Minibinder variants against Rubrobacter xylanophilus acylphosphatase

The target was acylphosphatase from Rubrobacter xylanophilus.

Target sequence: MCCRRVFRLSHRKEGMESARQTKRVRVYVSGRVQGVFFRDSTRERAERLGVSGWVRNLPDGRVEAVFEGEAGAVDELVRWCHEGPPHARVEGVEVEEEPASGGARGFEVR

Starting binder: QPLPSFVAQFEQFYEDNREEIHEDYGVSLEKIKAAYREYLEKARELDERYGGASREEQIDQFDALLDEFLRRIKEIAAAQ

Co-folded model of the target and the binder:
Amino acid sequence: MCCRRVFRLSHRKEGMESARQTKRVRVYVSGRVQGVFFRDSTRERAERLGVSGWVRNLPDGRVEAVFEGEAGAVDELVRWCHEGPPHARVEGVEVEEEPASGGARGFEVR
Amino acid sequence: QPLPSFVAQFEQFYEDNREEIHEDYGVSLEKIKAAYREYLEKARELDERYGGASREEQIDQFDALLDEFLRRIKEIAAAQ
Repeated sequence: MCCRRVFRLSHRKEGMESARQTKRVRVYVSGRVQGVFFRDSTRERAERLGVSGWVRNLPDGRVEAVFEGEAGAVDELVRWCHEGPPHARVEGVEVEEEPASGGARGFEVR
Repeated sequence: QPLPSFVAQFEQFYEDNREEIHEDYGVSLEKIKAAYREYLEKARELDERYGGASREEQIDQFDALLDEFLRRIKEIAAAQ
């Protein structure tokens, strides 16, 4: 005889795990932020935090990025963007929340 | 804690950023290195003039050096 089935009660408290659901933001960083290793520094930190998305240089001199992942990790990466790598001089960070795509994987420098 | 010399800071910046500058601005590594050597001399001049200056003034002077160097790179790129 093999007891192979465990009675499982759906717990309402388990829904608190989904309160940490995926957050997606678009970020625009202004200042002296190109040519100072900003994109690669962003990727390195995103990878440590488990955040997906991408970063690119804009023709107008800003850095644009999309971050998607666990809300706390995304918020930490956004906070880091206000400082940037050692030789950046960040003058502004604009953040726009977007609906999560649910499918972002990995982090790309564009 | 005291800041590294202007020369040391600029050498580190160049080593960390030369490939990105090459890729982003389309300026050859040879031309980037030539600009680097020119601005390394400026960094030496800053060490002579501001080596005993306050930390805040040293930060400002190094920041200005980087602005000038990157402006020079953009000028080189635009001339291509």

All structures were computed rather than measured, so every effect on binding is a prediction.

With I59V+L66I, the first candidate likely ranked alongside its parent, the starting binder. Both positions lay on helix 3, where residue 59 made no lasting contact before or after. I66 rested against the target's R32 and H87 as leucine had, which suggested that either aliphatic shape fitted. The replacements were not kept.

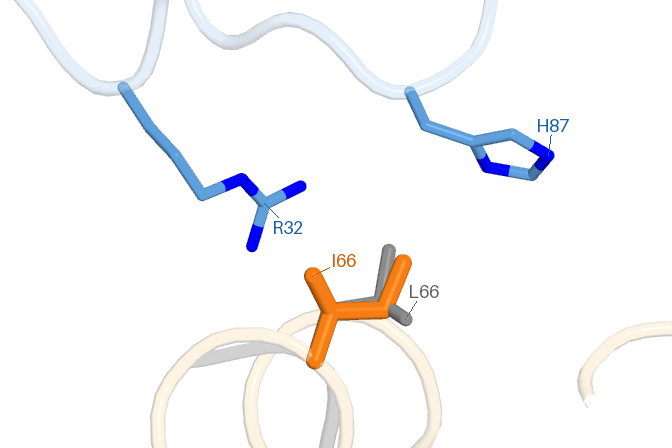
L66I beside target R32 and H87, with the old side chain in gray, the new one in orange and target residues in blue. Dashes in these pictures mark polar contacts in a single prediction; the text follows the consensus of the predictions, so the two can differ.

For F13L+D24S+F62N, predicted binding was lower. In the parent, F13 and F62 lay against target H87, while D24 formed a salt bridge with target R39 and a hydrogen bond with target N57. The candidate could not be placed reliably on the target. Losing the charge and both rings was a plausible cause, and the parent stayed.

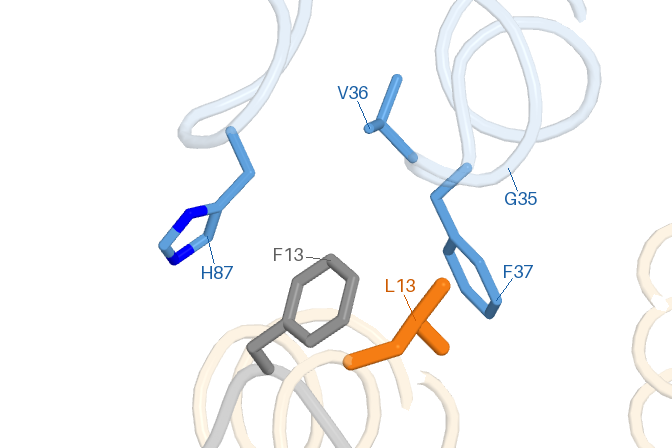
F13L with target G35, V36, F37 and H87.

When N17I+E20D+D67W was made, binding was likely to be poorer. The parent's N17 and E20 hydrogen-bonded to the backbone of the target's G35–F37 loop, and its D67 paired with target R32 and R89. No dependable binding position emerged, but isoleucine's lack of a polar group, aspartate's shorter reach and tryptophan's lack of charge could each have contributed. The set was dropped.

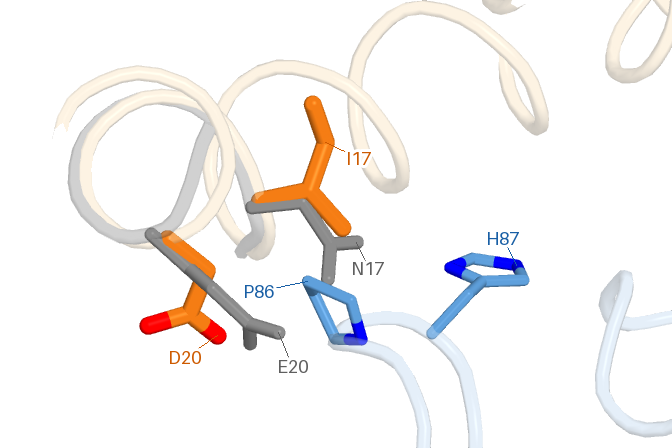
E20D and N17I with target P86 and H87, the parent overlaid on the candidate's pose.

The N17F+E20T+Y25H variant lost predicted affinity. It altered the same two loop-binding residues, along with Y25, which had only grazed target Q34 and G35. Its placement was uncertain. Phenylalanine may have crowded the loop, and threonine could not preserve E20's salt bridge to target R39. The parent was retained.

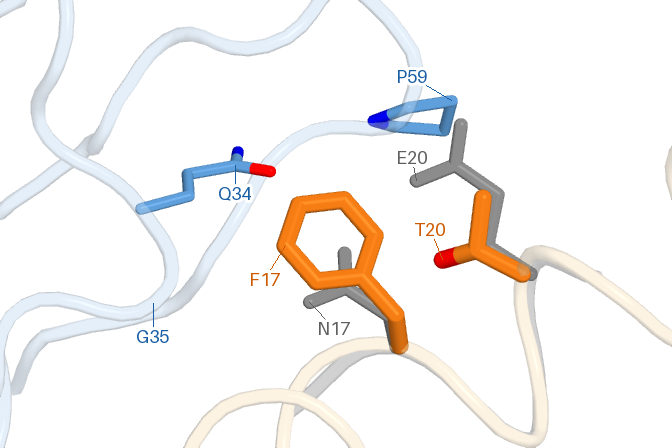
E20T and N17F with target Q34, G35 and P59, the parent overlaid on the candidate's pose.

The K33E+D67R+R71D variant was expected to bind more weakly than the parent. Of the three binder residues, only D67 had engaged the target steadily. The new contacts could not be established, but an arginine facing target R32 and R89 would presumably turn attraction into repulsion. This set was also discarded.

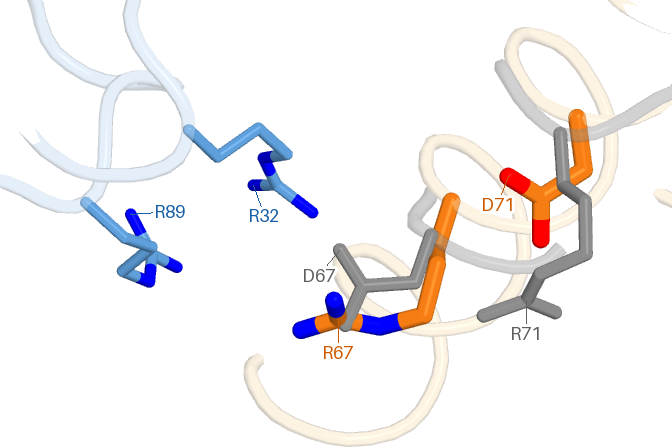
D67R and R71D with target R32 and R89.

With D16M+Y25F+L70F, the binder ranked far above the parent in predicted binding. D16 had only brushed target F37, whereas M16 lay against target H87. F25 settled onto target Q34, and F70 extended leucine's contact with target R32 to G35 and V36. Elsewhere, the binder's I21 met target G35, its N17 gained a hydrogen bond to target H87, and its D24 gained one to the target's G35 backbone as E20 lost its own. Broader nonpolar cover of the loops probably helped, although no single replacement could be credited. This candidate became the parent.

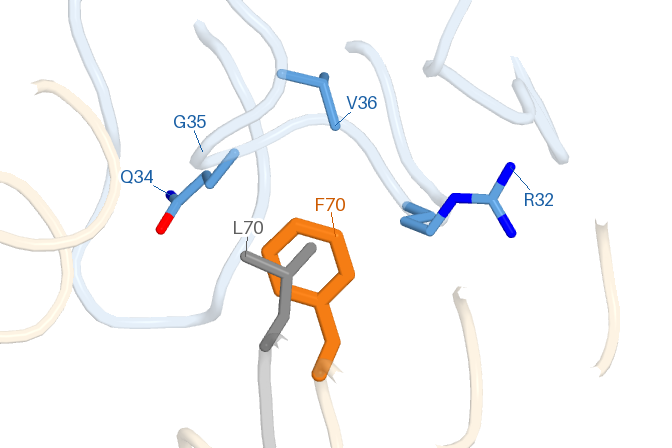
L70F with target R32, Q34, G35 and V36.

For N17S+E20S+L66I, computed binding was higher. S20 gave up the salt bridge to target R39 but hydrogen-bonded to the backbone of target V36 as well as F37. S17 lost asparagine's hydrogen bonds, and I66 kept target R32 but left H87. The binder's M16 and D24 gained packing against target P86 and G35, respectively. A small polar residue at 20 may have let helix 1 fit the loop closely enough to outweigh the losses. All three replacements were carried forward.

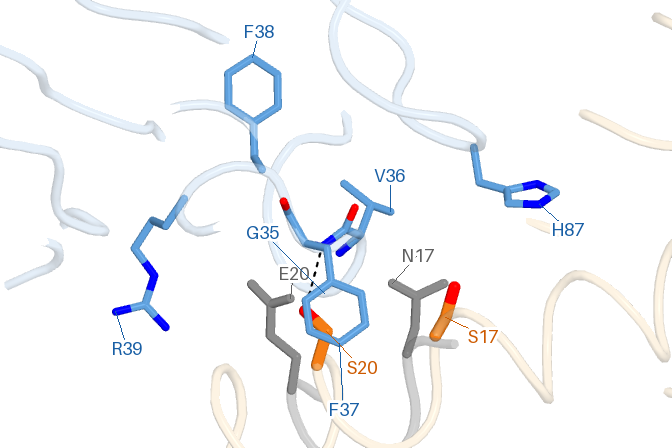
E20S and N17S with target G35, V36, F37, F38, R39 and H87.

When S20L+F70D was made, binding was likely to be far poorer. The complex had no reliable arrangement. Leucine removed the hydroxyl that had bonded to the target's backbone, and aspartate put a charge where the ring had covered target R32, G35 and V36. Either could have disrupted the fit, and neither was kept.

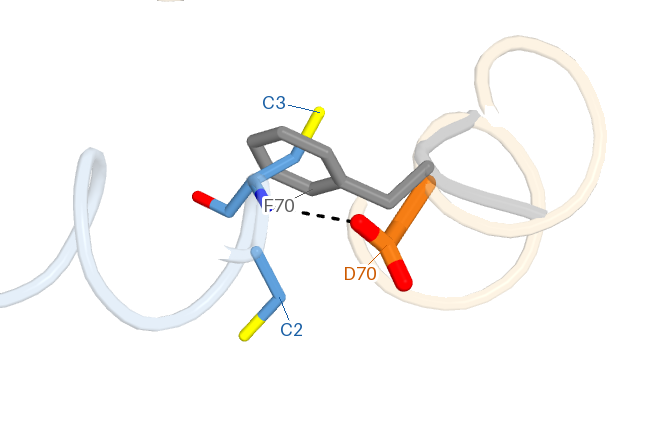
F70D with target C2 and C3, the parent overlaid on the candidate's pose.

The M16L+I66W+F70T variant lost a great deal of predicted affinity. The parent's M16 had contacted target P86, while its I66 and F70 shared target R32. With the new placement in doubt, crowding by tryptophan and lost coverage from the small threonine were only possible explanations. The parent stayed.

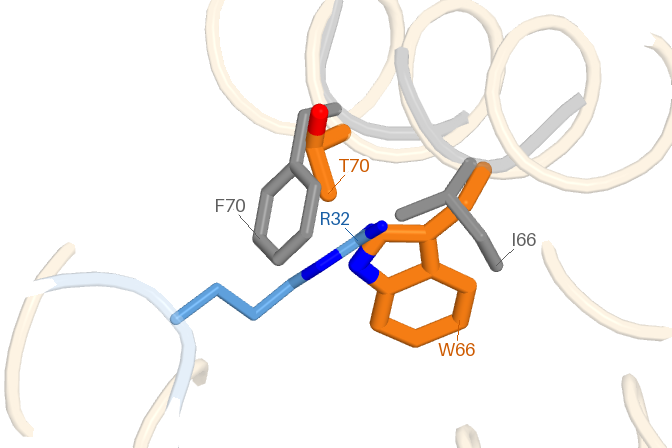
F70T and I66W with target R32, the parent overlaid on the candidate's pose.

The S17Q+D24S+F25L variant was expected to bind far more weakly than the parent. The binder's S17 had made only light contact, but D24 had linked target G35, R39 and N57, and F25 had rested on target Q34. No trustworthy complex was obtained. D24S had now appeared in two weaker candidates, which cast suspicion on it without isolating it. The set was dropped.

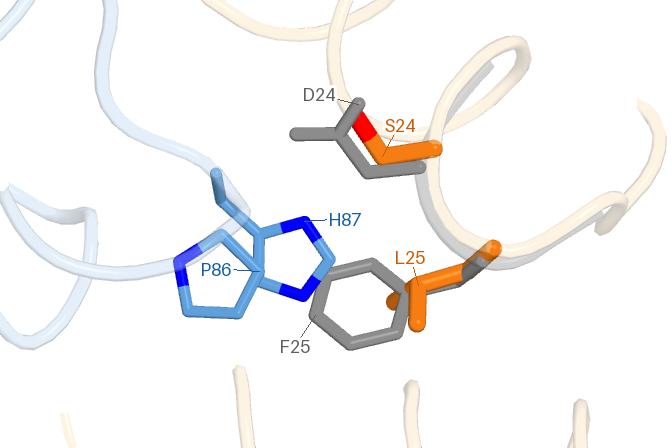
D24S and F25L with target P86 and H87, the parent overlaid on the candidate's pose.

With M16L+I59E+E68A, the binder probably ranked below the parent in predicted binding. L16 lost methionine's contact with target P86 and only skimmed target F37 and H87. Binder positions 59 and 68 had no lasting contacts in either form, so the loss at 16 was the visible change, though not necessarily the cause. The parent was retained.

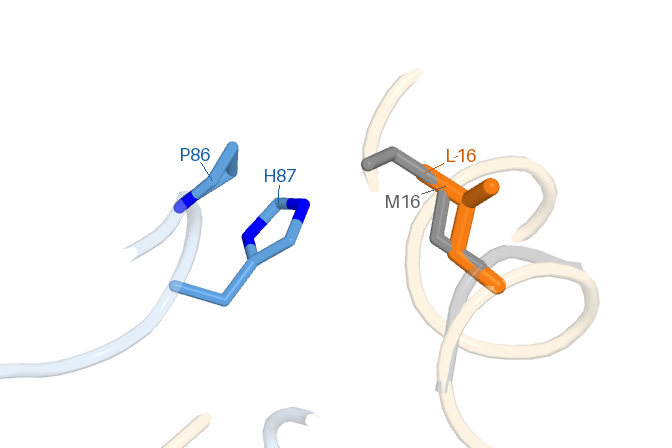
M16L with target P86 and H87.

For F13M+S17N, predicted binding was higher. M13 lay against target H87 as phenylalanine had, and the restored N17 hydrogen-bonded to that histidine, which serine had scarcely reached. The bond offered the simplest explanation, although flexible methionine might also have suited the ring better. The result hinted that N17S had not driven the earlier gain. This candidate became the parent.

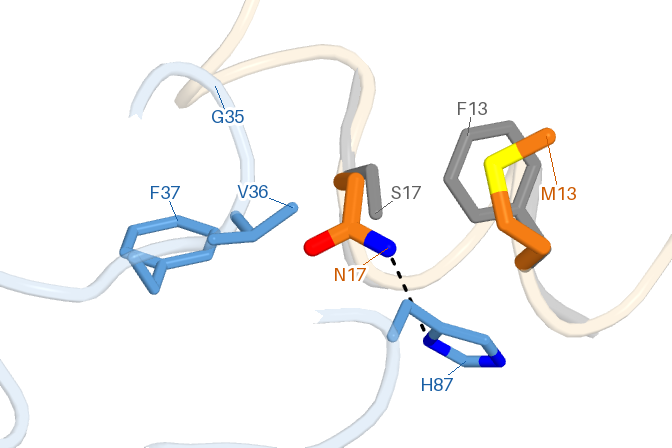
S17N and F13M with target G35, V36, F37 and H87.

When M13G+F25N+D67Y was made, binding was likely to be far poorer. The replacements removed a side chain on target H87, the ring on target Q34 and G35, and a charge paired with target R32 and R89. Glycine might also have loosened helix 1. The candidate found no well-defined position on the target and was discarded.

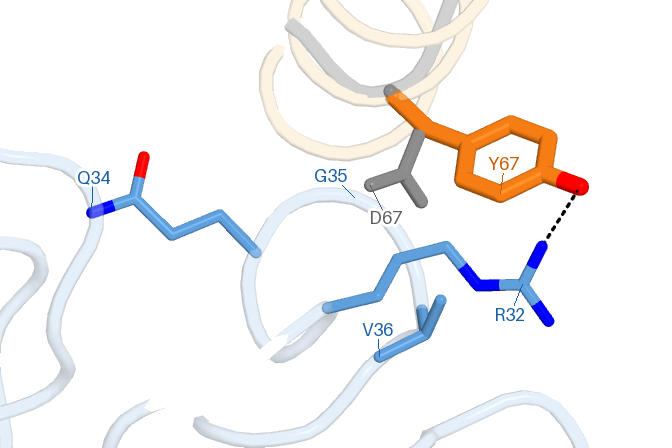
D67Y with target R32, Q34, G35 and V36, the parent overlaid on the candidate's pose.

The M16L+R18K variant roughly kept its predicted affinity. L16 exchanged packing against target P86 and H87 for glancing contact with target F37 and H87, while binder residue 18 remained without a steady partner. The lost packing apparently cost little, which cast doubt on M16L as the cause of the probable decline with M16L+I59E+E68A. The parent stayed.

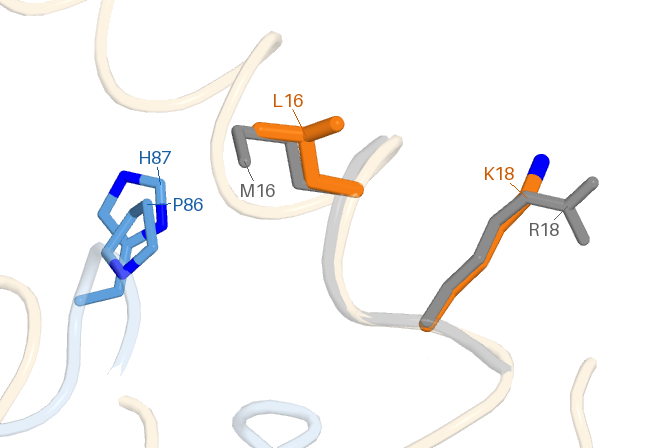
M16L and R18K with target P86 and H87.

The M13F+N17S+L40E variant was expected to bind more weakly than the parent. F13 still met target H87, but S17 lost the hydrogen bond to it, and the binder's F25 slipped off target G35. This agreed with the gain from F13M+S17N. E40, on helix 2, had no steady target contact, though a charge in place of leucine could have disturbed the binder's fold. The set was not kept.

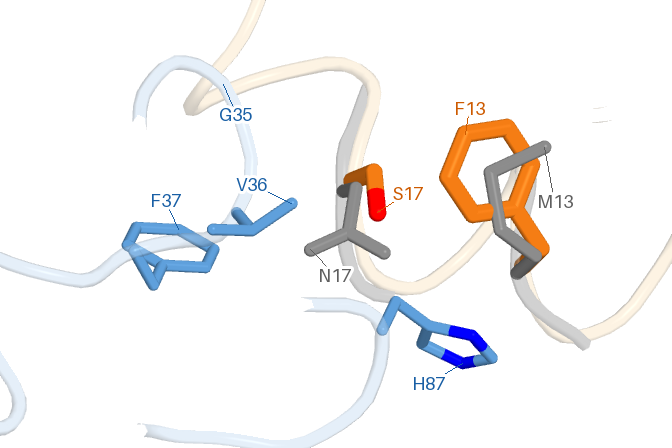
N17S and M13F with target G35, V36, F37 and H87.

The best design overall was the candidate produced by F13M+S17N. It differed from the start by F13M+D16M+E20S+Y25F+L66I+L70F, ranked far above it in predicted binding and had a confidently modeled interface.

Final binder: QPLPSFVAQFEQMYEMNRESIHEDFGVSLEKIKAAYREYLEKARELDERYGGASREEQIDQFDALIDEFFRRIKEIAAAQ

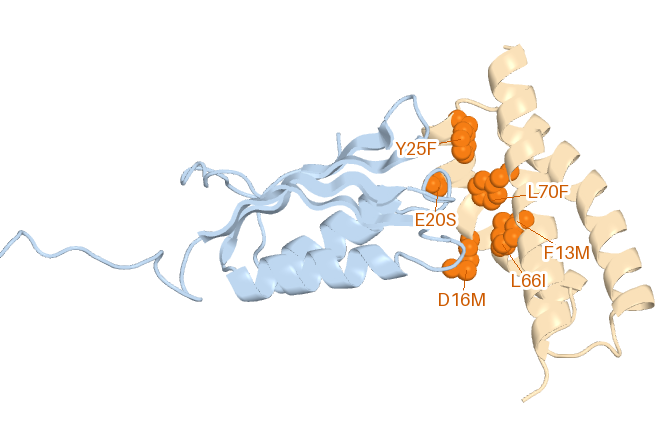
The whole final complex, with the target in pale blue, the binder in pale orange and side chains that differ from the start as orange spheres.

Along the target's R32–F37 loop, the predictions favored backbone hydrogen bonds surrounded by nonpolar packing. On the binder, this meant a small hydroxyl side chain at 20, phenylalanines at 25 and 70, and aliphatic residues at 21 and 66. Toward target P86 and H87, they favored methionine at 13 together with asparagine at 17, plus methionine at 16, where leucine was tolerated in the final background. Acidic residues suited the target's arginines: binder D24 paired with target R39 and also bonded to G35 and N57, while binder D63 and D67 paired with target R32 and R89.

The predictions went against candidates that removed the acid at binder position 24 or 67, put leucine at 20 or a large nonpolar residue at 17, or replaced the ring at 25 or 70 with a smaller side chain. Because every candidate combined replacements, these preferences were better supported as sets than position by position.